# Designing a minibinder for a Vagococcus terminase small subunit

The target is the terminase small subunit from Vagococcus.

Target sequence: MAKDGISEDCKNLIEYVRLFTFKPLTVREVHELERFYTENKLLTPKQARFCHYYDLHRNKLKAYKLTYNCSVKSANANVHRLFKNENVLTFIKALNQRTGCLVIRYMTFSREADRLGLSKKDRHLGSEILNDDLNDM

Starting binder: SEFDEMERQLDQIDREKENAPPFVQLIVAVKVKGLREGVRFLRMAARQLARWRRQAGPGEHEEEFQELQQVIEEKAAELQESITSNAEELAAQ

All structures and outcomes below come from computational predictions of the binding interface, and none has been measured.

## Along binder helices 2 and 3

The first step combines p.Glu37Leu, p.Trp52His, p.Glu78Leu and p.Ser82Phe. In the starting binder, Glu37 touches target Ile104, Trp52 lies against target Ile6, Asp9, Cys10 and Leu13, and Glu78 and Ser82 border target Phe22. Applied together, these mutations are predicted to be severely detrimental to binding, so the starting design remains the parent, the best design so far. The variant cannot be placed reliably on the target. Losing tryptophan's broad surface is a plausible cause, but any of the mutations could contribute.

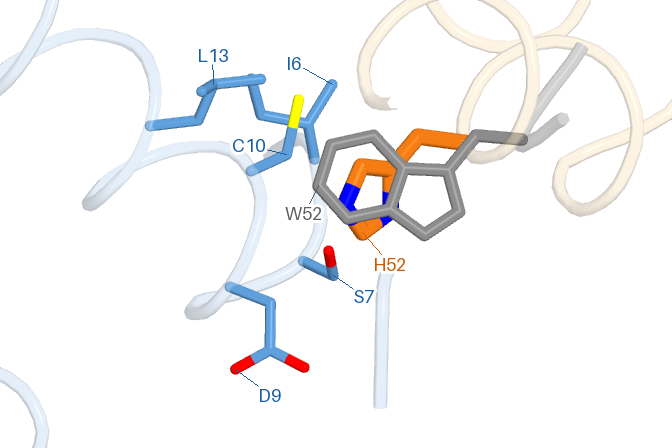
The p.Trp52His site with target Ile6, Asp9, Cys10 and Leu13, showing the old side chain in gray, the new one in orange and target residues in blue. Dashes in these pictures mark polar contacts in a single prediction; some don't hold up in repeat predictions, and the text doesn't count them.

Step 2 makes p.Phe41Met, p.Gln48Ala, p.Glu67Leu and p.Leu79Ile. On the target, Phe41 meets Tyr16, Val17 and Phe20, Gln48 meets Leu13, Glu67 touches Ile14 and forms a salt bridge with Arg18, and Leu79 meets Phe22. The variant probably binds about as strongly as the parent, which stays. Met41 and Ile79 keep the same partners, Ala48 only grazes Leu13, and Leu67 keeps Ile14 without the salt bridge. Preserving hydrophobic contact may be enough here, although gains and losses could be cancelling.

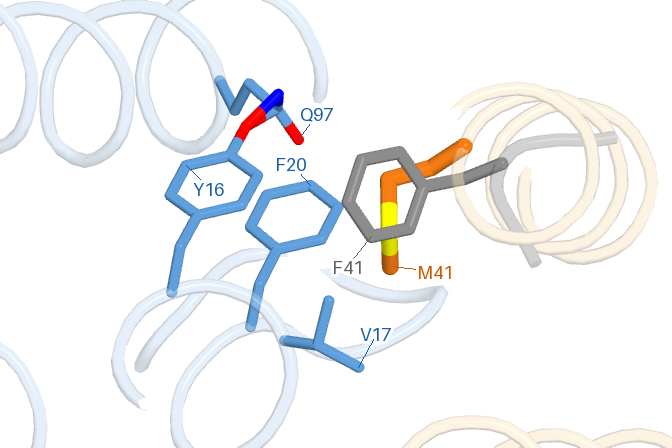
The p.Phe41Met site with target Tyr16, Val17 and Phe20.

## The start of helix 2

Step 3, p.Leu26Val, shortens a side chain nestled among target Phe109, Glu112, Ala113 and Leu118. Following this mutation, predicted binding is essentially unaltered, and the parent keeps leucine. Valine loses Ala113 but reaches the others, while binder Phe23 gains contact with target Asp122. This pocket seems to tolerate a slightly smaller aliphatic residue.

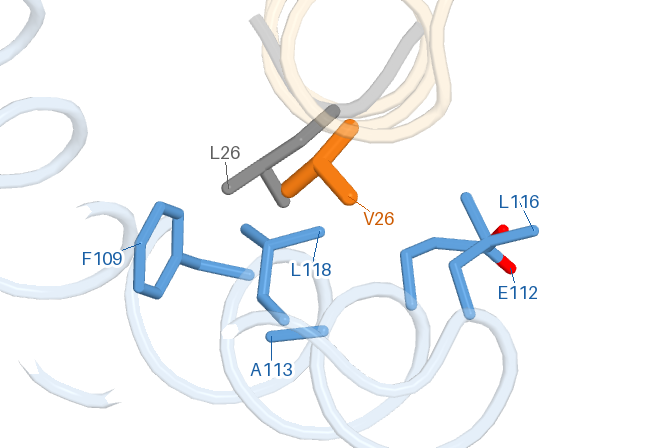
The p.Leu26Val site with target Phe109, Glu112, Ala113 and Leu118.

Step 4, p.Phe23Tyr, adds a hydroxyl to a ring resting on target Leu125, Gly126 and Ile129. In the modelled complex this is an affinity-neutral change, and it is not kept. Tyrosine retains Leu125 and Ile129, loses Gly126 and finds no hydrogen-bond partner on the target, so the hydroxyl apparently adds little.

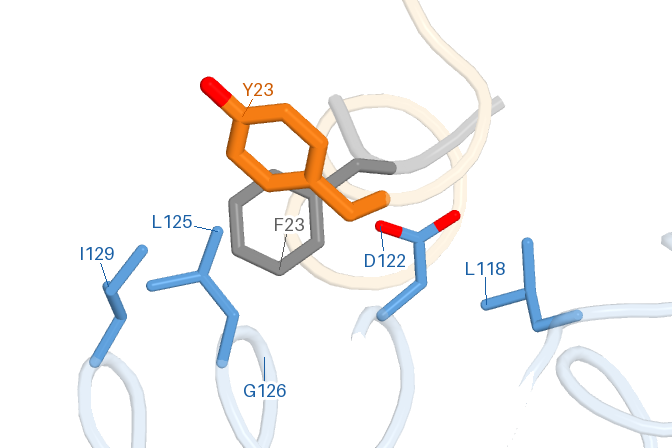
The p.Phe23Tyr site with target Leu125, Gly126 and Ile129.

Step 5 brings together p.Phe23Arg, p.Gln25Glu, p.Trp52Glu and p.Glu78Phe. Phe23 covers the target patch around Leu125, Gln25 touches target Leu116, Trp52 spans the target helix from Ile6 to Leu13, and Glu78 skims target Phe22. This set is predicted to be highly detrimental to binding and is discarded. No dependable binding arrangement emerges. Putting charges where aromatic rings covered largely nonpolar surface is probably costly, since a buried charge must shed water. Trp52 is replaced here as in step 1, but neither step isolates it.

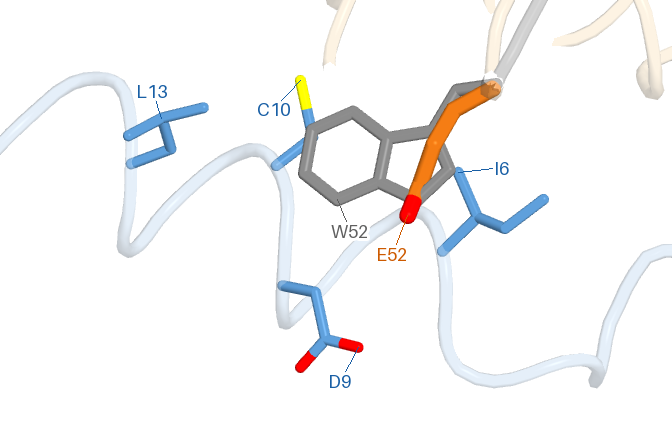
The p.Trp52Glu site, with the variant laid onto the parent's pose, beside target Ile6, Asp9, Cys10 and Leu13.

Step 6 tries p.Gln25Glu alone, at the residue beside target Leu116. The variant probably binds as strongly as the parent, and glutamine stays. Glu25 keeps Leu116 and adds a salt bridge to target Arg115. Such a pair may do little more than repay the cost of taking both charges from water. This mutation alone is unlikely to explain step 5.

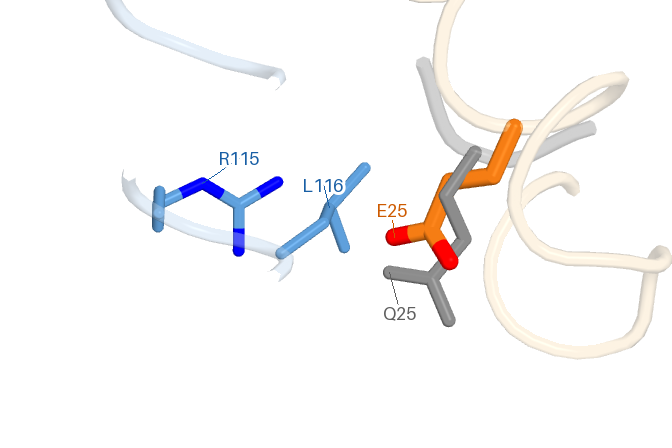
The p.Gln25Glu site with target Arg115 and Leu116.

Step 7, p.Phe23Leu, replaces the ring that lies over target Leu125, Gly126 and Ile129. With this mutation, predicted binding is enhanced, and the variant becomes the parent. Leucine keeps only Leu125, so added contact cannot explain the gain. Since phenylalanine and tyrosine perform alike, one inference is that either ring is somewhat bulky here and leucine lets the helix settle more comfortably.

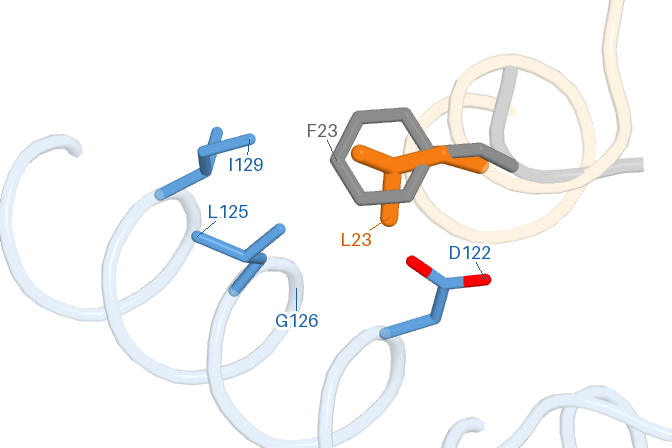
The p.Phe23Leu site with target Asp122, Leu125, Gly126 and Ile129.

## The middle of helix 2 and the flanking helices

Step 8 combines p.Lys17Tyr, p.Val30Glu, p.Glu64Asp and p.Phe65Leu. Lys17 sits near the like charge of target Arg115, and Val30 fits among target Arg105, Thr108, Phe109 and Leu130. Glu64 hydrogen-bonds to target Ser7 and touches Cys10 and Lys11, while Phe65 covers target Ile6 and Cys10. Together they are predicted to reduce affinity, and the parent stands.

Tyr17 makes no lasting target contact, Glu30 loses Thr108 and Phe109, and Leu65 scarcely reaches its partners, although Asp64 keeps its contacts. Binder Leu26, Ile27 and Ala29 also lose some contact. A charge in the partly hydrophobic pocket at 30 and thinner packing at 65 are both plausible causes.

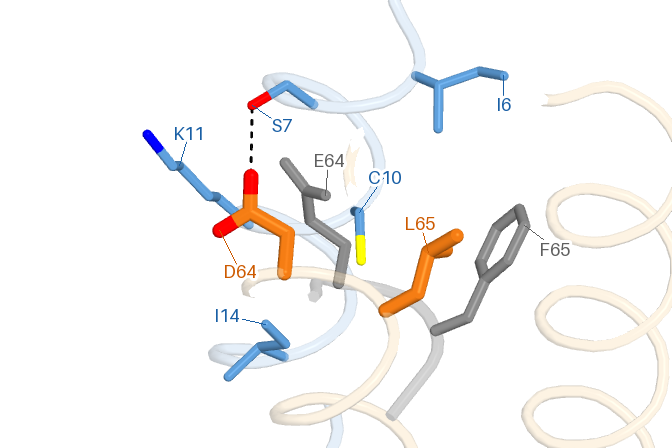
The p.Glu64Asp and p.Phe65Leu sites with target Ile6, Ser7, Cys10 and Lys11.

Step 9, p.Lys33Leu, changes a residue lying along target Ile104 and Thr108. The mutation is predicted to be detrimental to binding, so lysine stays. Leucine touches the same residues, and the only loss is a distant one, between binder Val71 and target Ile14. The contacts offer little explanation; lysine's charge or flexible reach may matter.

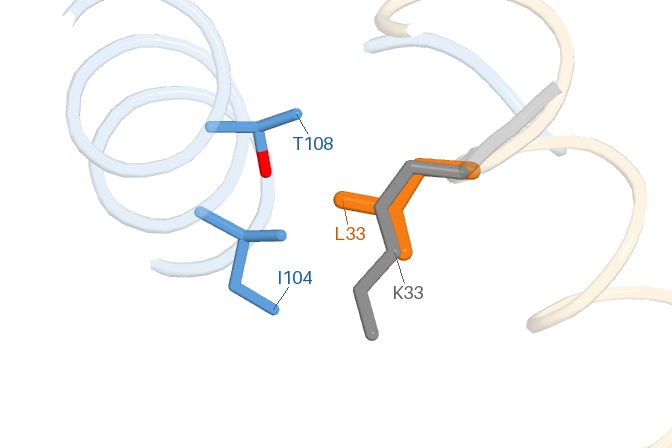
The p.Lys33Leu site with target Ile104 and Thr108.

Step 10, p.Glu89Lys, reverses a charge on helix 3 that has no persistent target contact. The variant probably binds about as strongly, and the parent is unchanged. Lys89 also stays clear of the target. Binder Val71 again loses target Ile14, suggesting that this loss does not account for step 9.

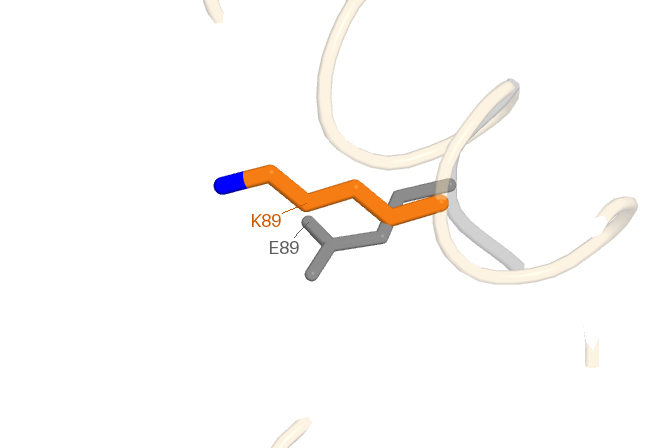
The p.Glu89Lys site, with no target residue close enough to draw.

Step 11 makes p.Glu7Asp, p.Gln55Arg, p.Val71Ala and p.Glu89Lys. Binder Glu7 and Glu89 are away from the interface, Gln55 brushes target Ile6, and Val71 meets target Ile14, Val17 and Arg18. Following these mutations, computed binding is enhanced, and all four pass into the new parent.

Asp7 and Lys89 remain off the target. Arg55 rests more fully on Ile6, Ala71 touches only Val17, and binder Glu78 now lies against target Phe22. A smaller residue at 71 may let helix 3 seat better, but no single mutation can be credited.

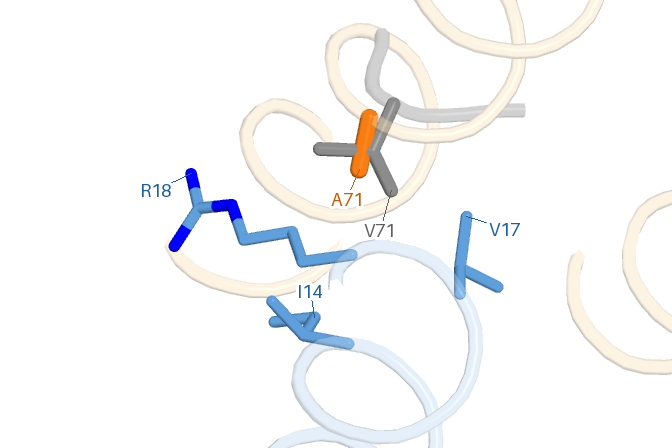
The p.Val71Ala site with target Ile14, Val17 and Arg18.

Step 12, p.Met6Tyr, alters a helix 1 residue with no regular target partner. In the modelled complex it is an affinity-enhancing change, and it joins the parent. Tyr6 makes no stable target contact either, while target Phe22 gains binder Lys75 and loses binder Ser82. The effect is presumably indirect, perhaps through the packing of the binder's own helices.

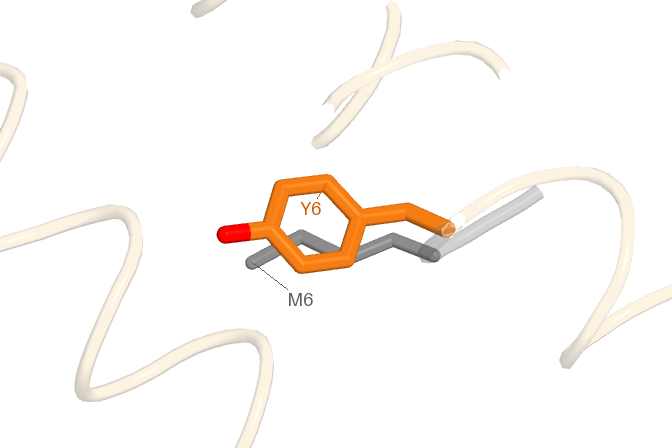
The p.Met6Tyr site, with no target residue near enough to show.

## The contact faces of helices 2 and 3

Step 13, p.Ile27Phe, enlarges a side chain set against target Gly126, Ile129 and Leu130. This mutation is predicted to be strongly detrimental to binding and is dropped. Phenylalanine keeps those partners, but binder Leu26 loses target Ala113 and Leu118, and binder Val30 loses target Leu130. The ring probably acts as a wedge, holding its neighbours away from the target.

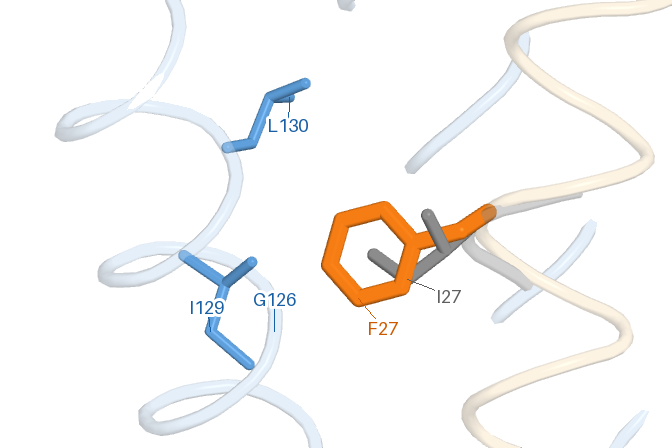
The p.Ile27Phe site with target Gly126, Ile129 and Leu130.

Step 14, p.Arg55Leu, replaces an arginine that only lightly touches target Ile6 in the current parent. The variant probably binds just as strongly, and arginine stays. Leu55 has no consistent target contact, which suggests that this position contributes little.

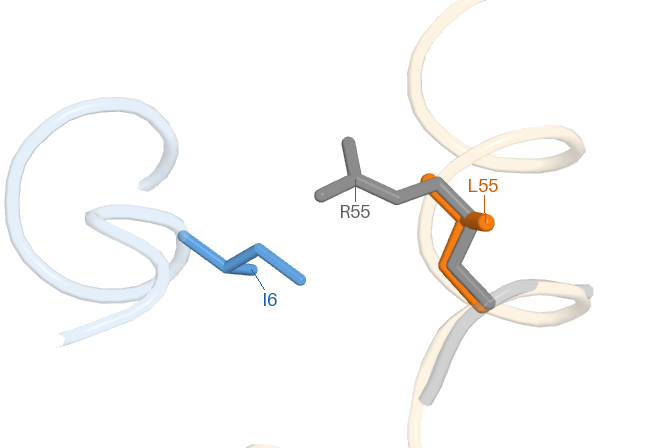
The p.Arg55Leu site with target Ile6.

Step 15 combines p.Glu18Phe, p.Leu26Phe, p.Lys75Thr and p.Glu78Ser. Binder Glu18 grazes target Arg115, Leu26 fills the pocket by target Phe109, and Glu78 touches target Phe22. Lys75 lies along target Val17, Arg18 and Phe22 and hydrogen-bonds to the backbone of Arg18 and Phe20. Predicted binding is greatly reduced, and the parent is retained. The variant has no trustworthy placement on the target. Phe26 may overfill its pocket, and threonine is probably too short to make lysine's hydrogen bonds, but these effects cannot be separated.

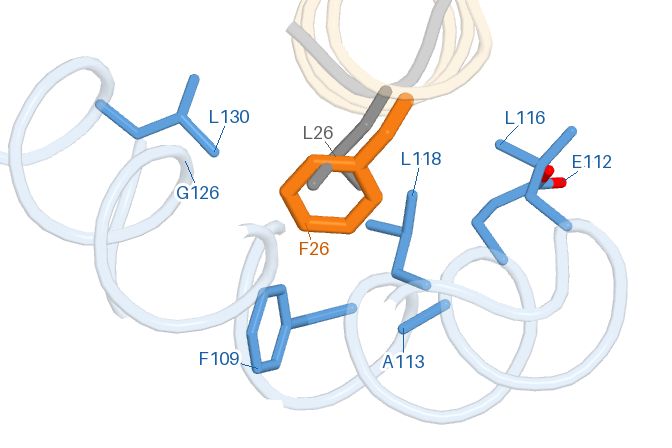
The p.Leu26Phe site with target Phe109, Glu112, Ala113 and Leu118.

Step 16 makes p.Glu64Asp, p.Glu67Gln, p.Leu68Ile and p.Ala71Phe. On the target, Glu64 hydrogen-bonds to Ser7, Glu67 pairs with Arg18, Leu68 meets Cys10, Leu13 and Ile14, and Ala71 touches Val17. The set is predicted to reduce affinity sharply and is not kept.

Asp64 trades its hydrogen bond for a salt bridge with target Lys11, Gln67 loses Arg18, and Ile68 keeps its partners. Phe71 spreads across target Ile14, Val17 and Arg18, while binder Lys75 loses target Phe22. Crowding at 71 would fit step 11, though it remains an inference. The Arg18 salt bridge is a weaker suspect, having been lost without net cost in step 2.

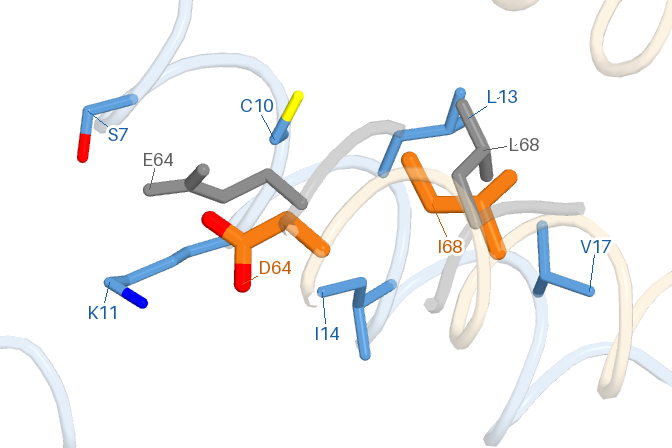
The p.Glu64Asp and p.Leu68Ile sites with target Ser7, Cys10, Lys11, Leu13 and Ile14.

Step 17, p.Lys33Glu, reverses the charge beside target Ile104 and Thr108. The mutation is predicted to be very detrimental to binding, so the parent keeps lysine. Glu33 touches only Thr108, and binder Phe65 loses target Cys10. Lysine, leucine and glutamate rank in that order, suggesting that both positive charge and nonpolar contact with Ile104 help, although no salt bridge is seen for lysine.

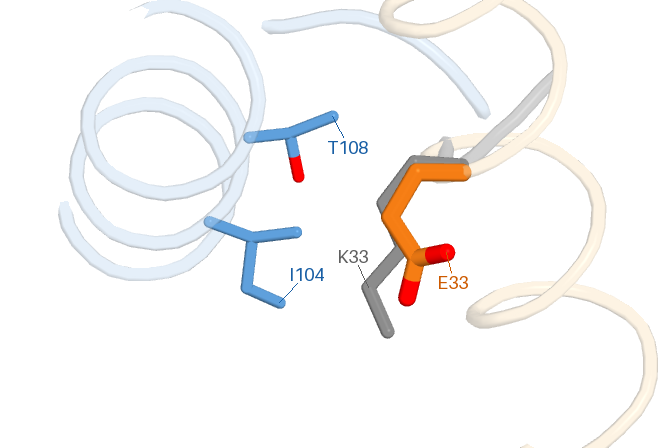
The p.Lys33Glu site with target Ile104 and Thr108.

## What the target wants

The best design is the parent from step 12, carrying p.Met6Tyr, p.Glu7Asp, p.Phe23Leu, p.Gln55Arg, p.Val71Ala and p.Glu89Lys. It is predicted to bind far better than the starting design, with a confidently modelled interface.

Final binder: SEFDEYDRQLDQIDREKENAPPLVQLIVAVKVKGLREGVRFLRMAARQLARWRRRAGPGEHEEEFQELQQAIEEKAAELQESITSNAEKLAAQ

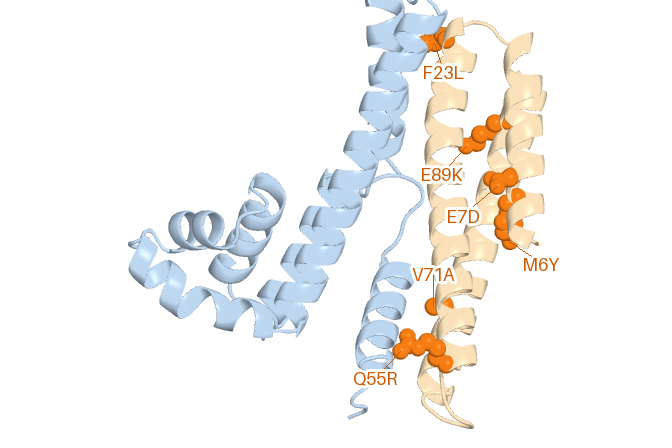
The whole final complex, with the target in pale blue, the binder in pale orange and side chains that differ from the start as orange spheres.

Against the target surface around Phe109, Leu125 and Leu130, the predictions favor modest aliphatic side chains on the binder: leucine at 23, leucine or valine at 26, isoleucine at 27 and, less certainly, valine at 30. Beside target Ile104 and Thr108, they favor lysine at binder position 33.

Along the target stretch from Ile6 to Phe22, the best design uses hydrophobic binder residues Phe41, Trp52, Phe65 and Leu68, a small Ala71, and hydrogen bonds from Glu64 and Lys75. These positions change only in combination, so their individual importance is less certain. Tyr6 in the binder also helps in the predictions, apparently indirectly, whereas binder positions 25, 55 and 89 tolerate the substitutions tried.

The predictions argue against an aromatic ring at binder position 27 and against leucine or, especially, glutamate at 33. More tentatively, they discourage rings at 26 and 71, charges at 23 and 30, and replacing Trp52 or Lys75. Overall, they favor side chains that fit the available space over added bulk or an extra salt bridge.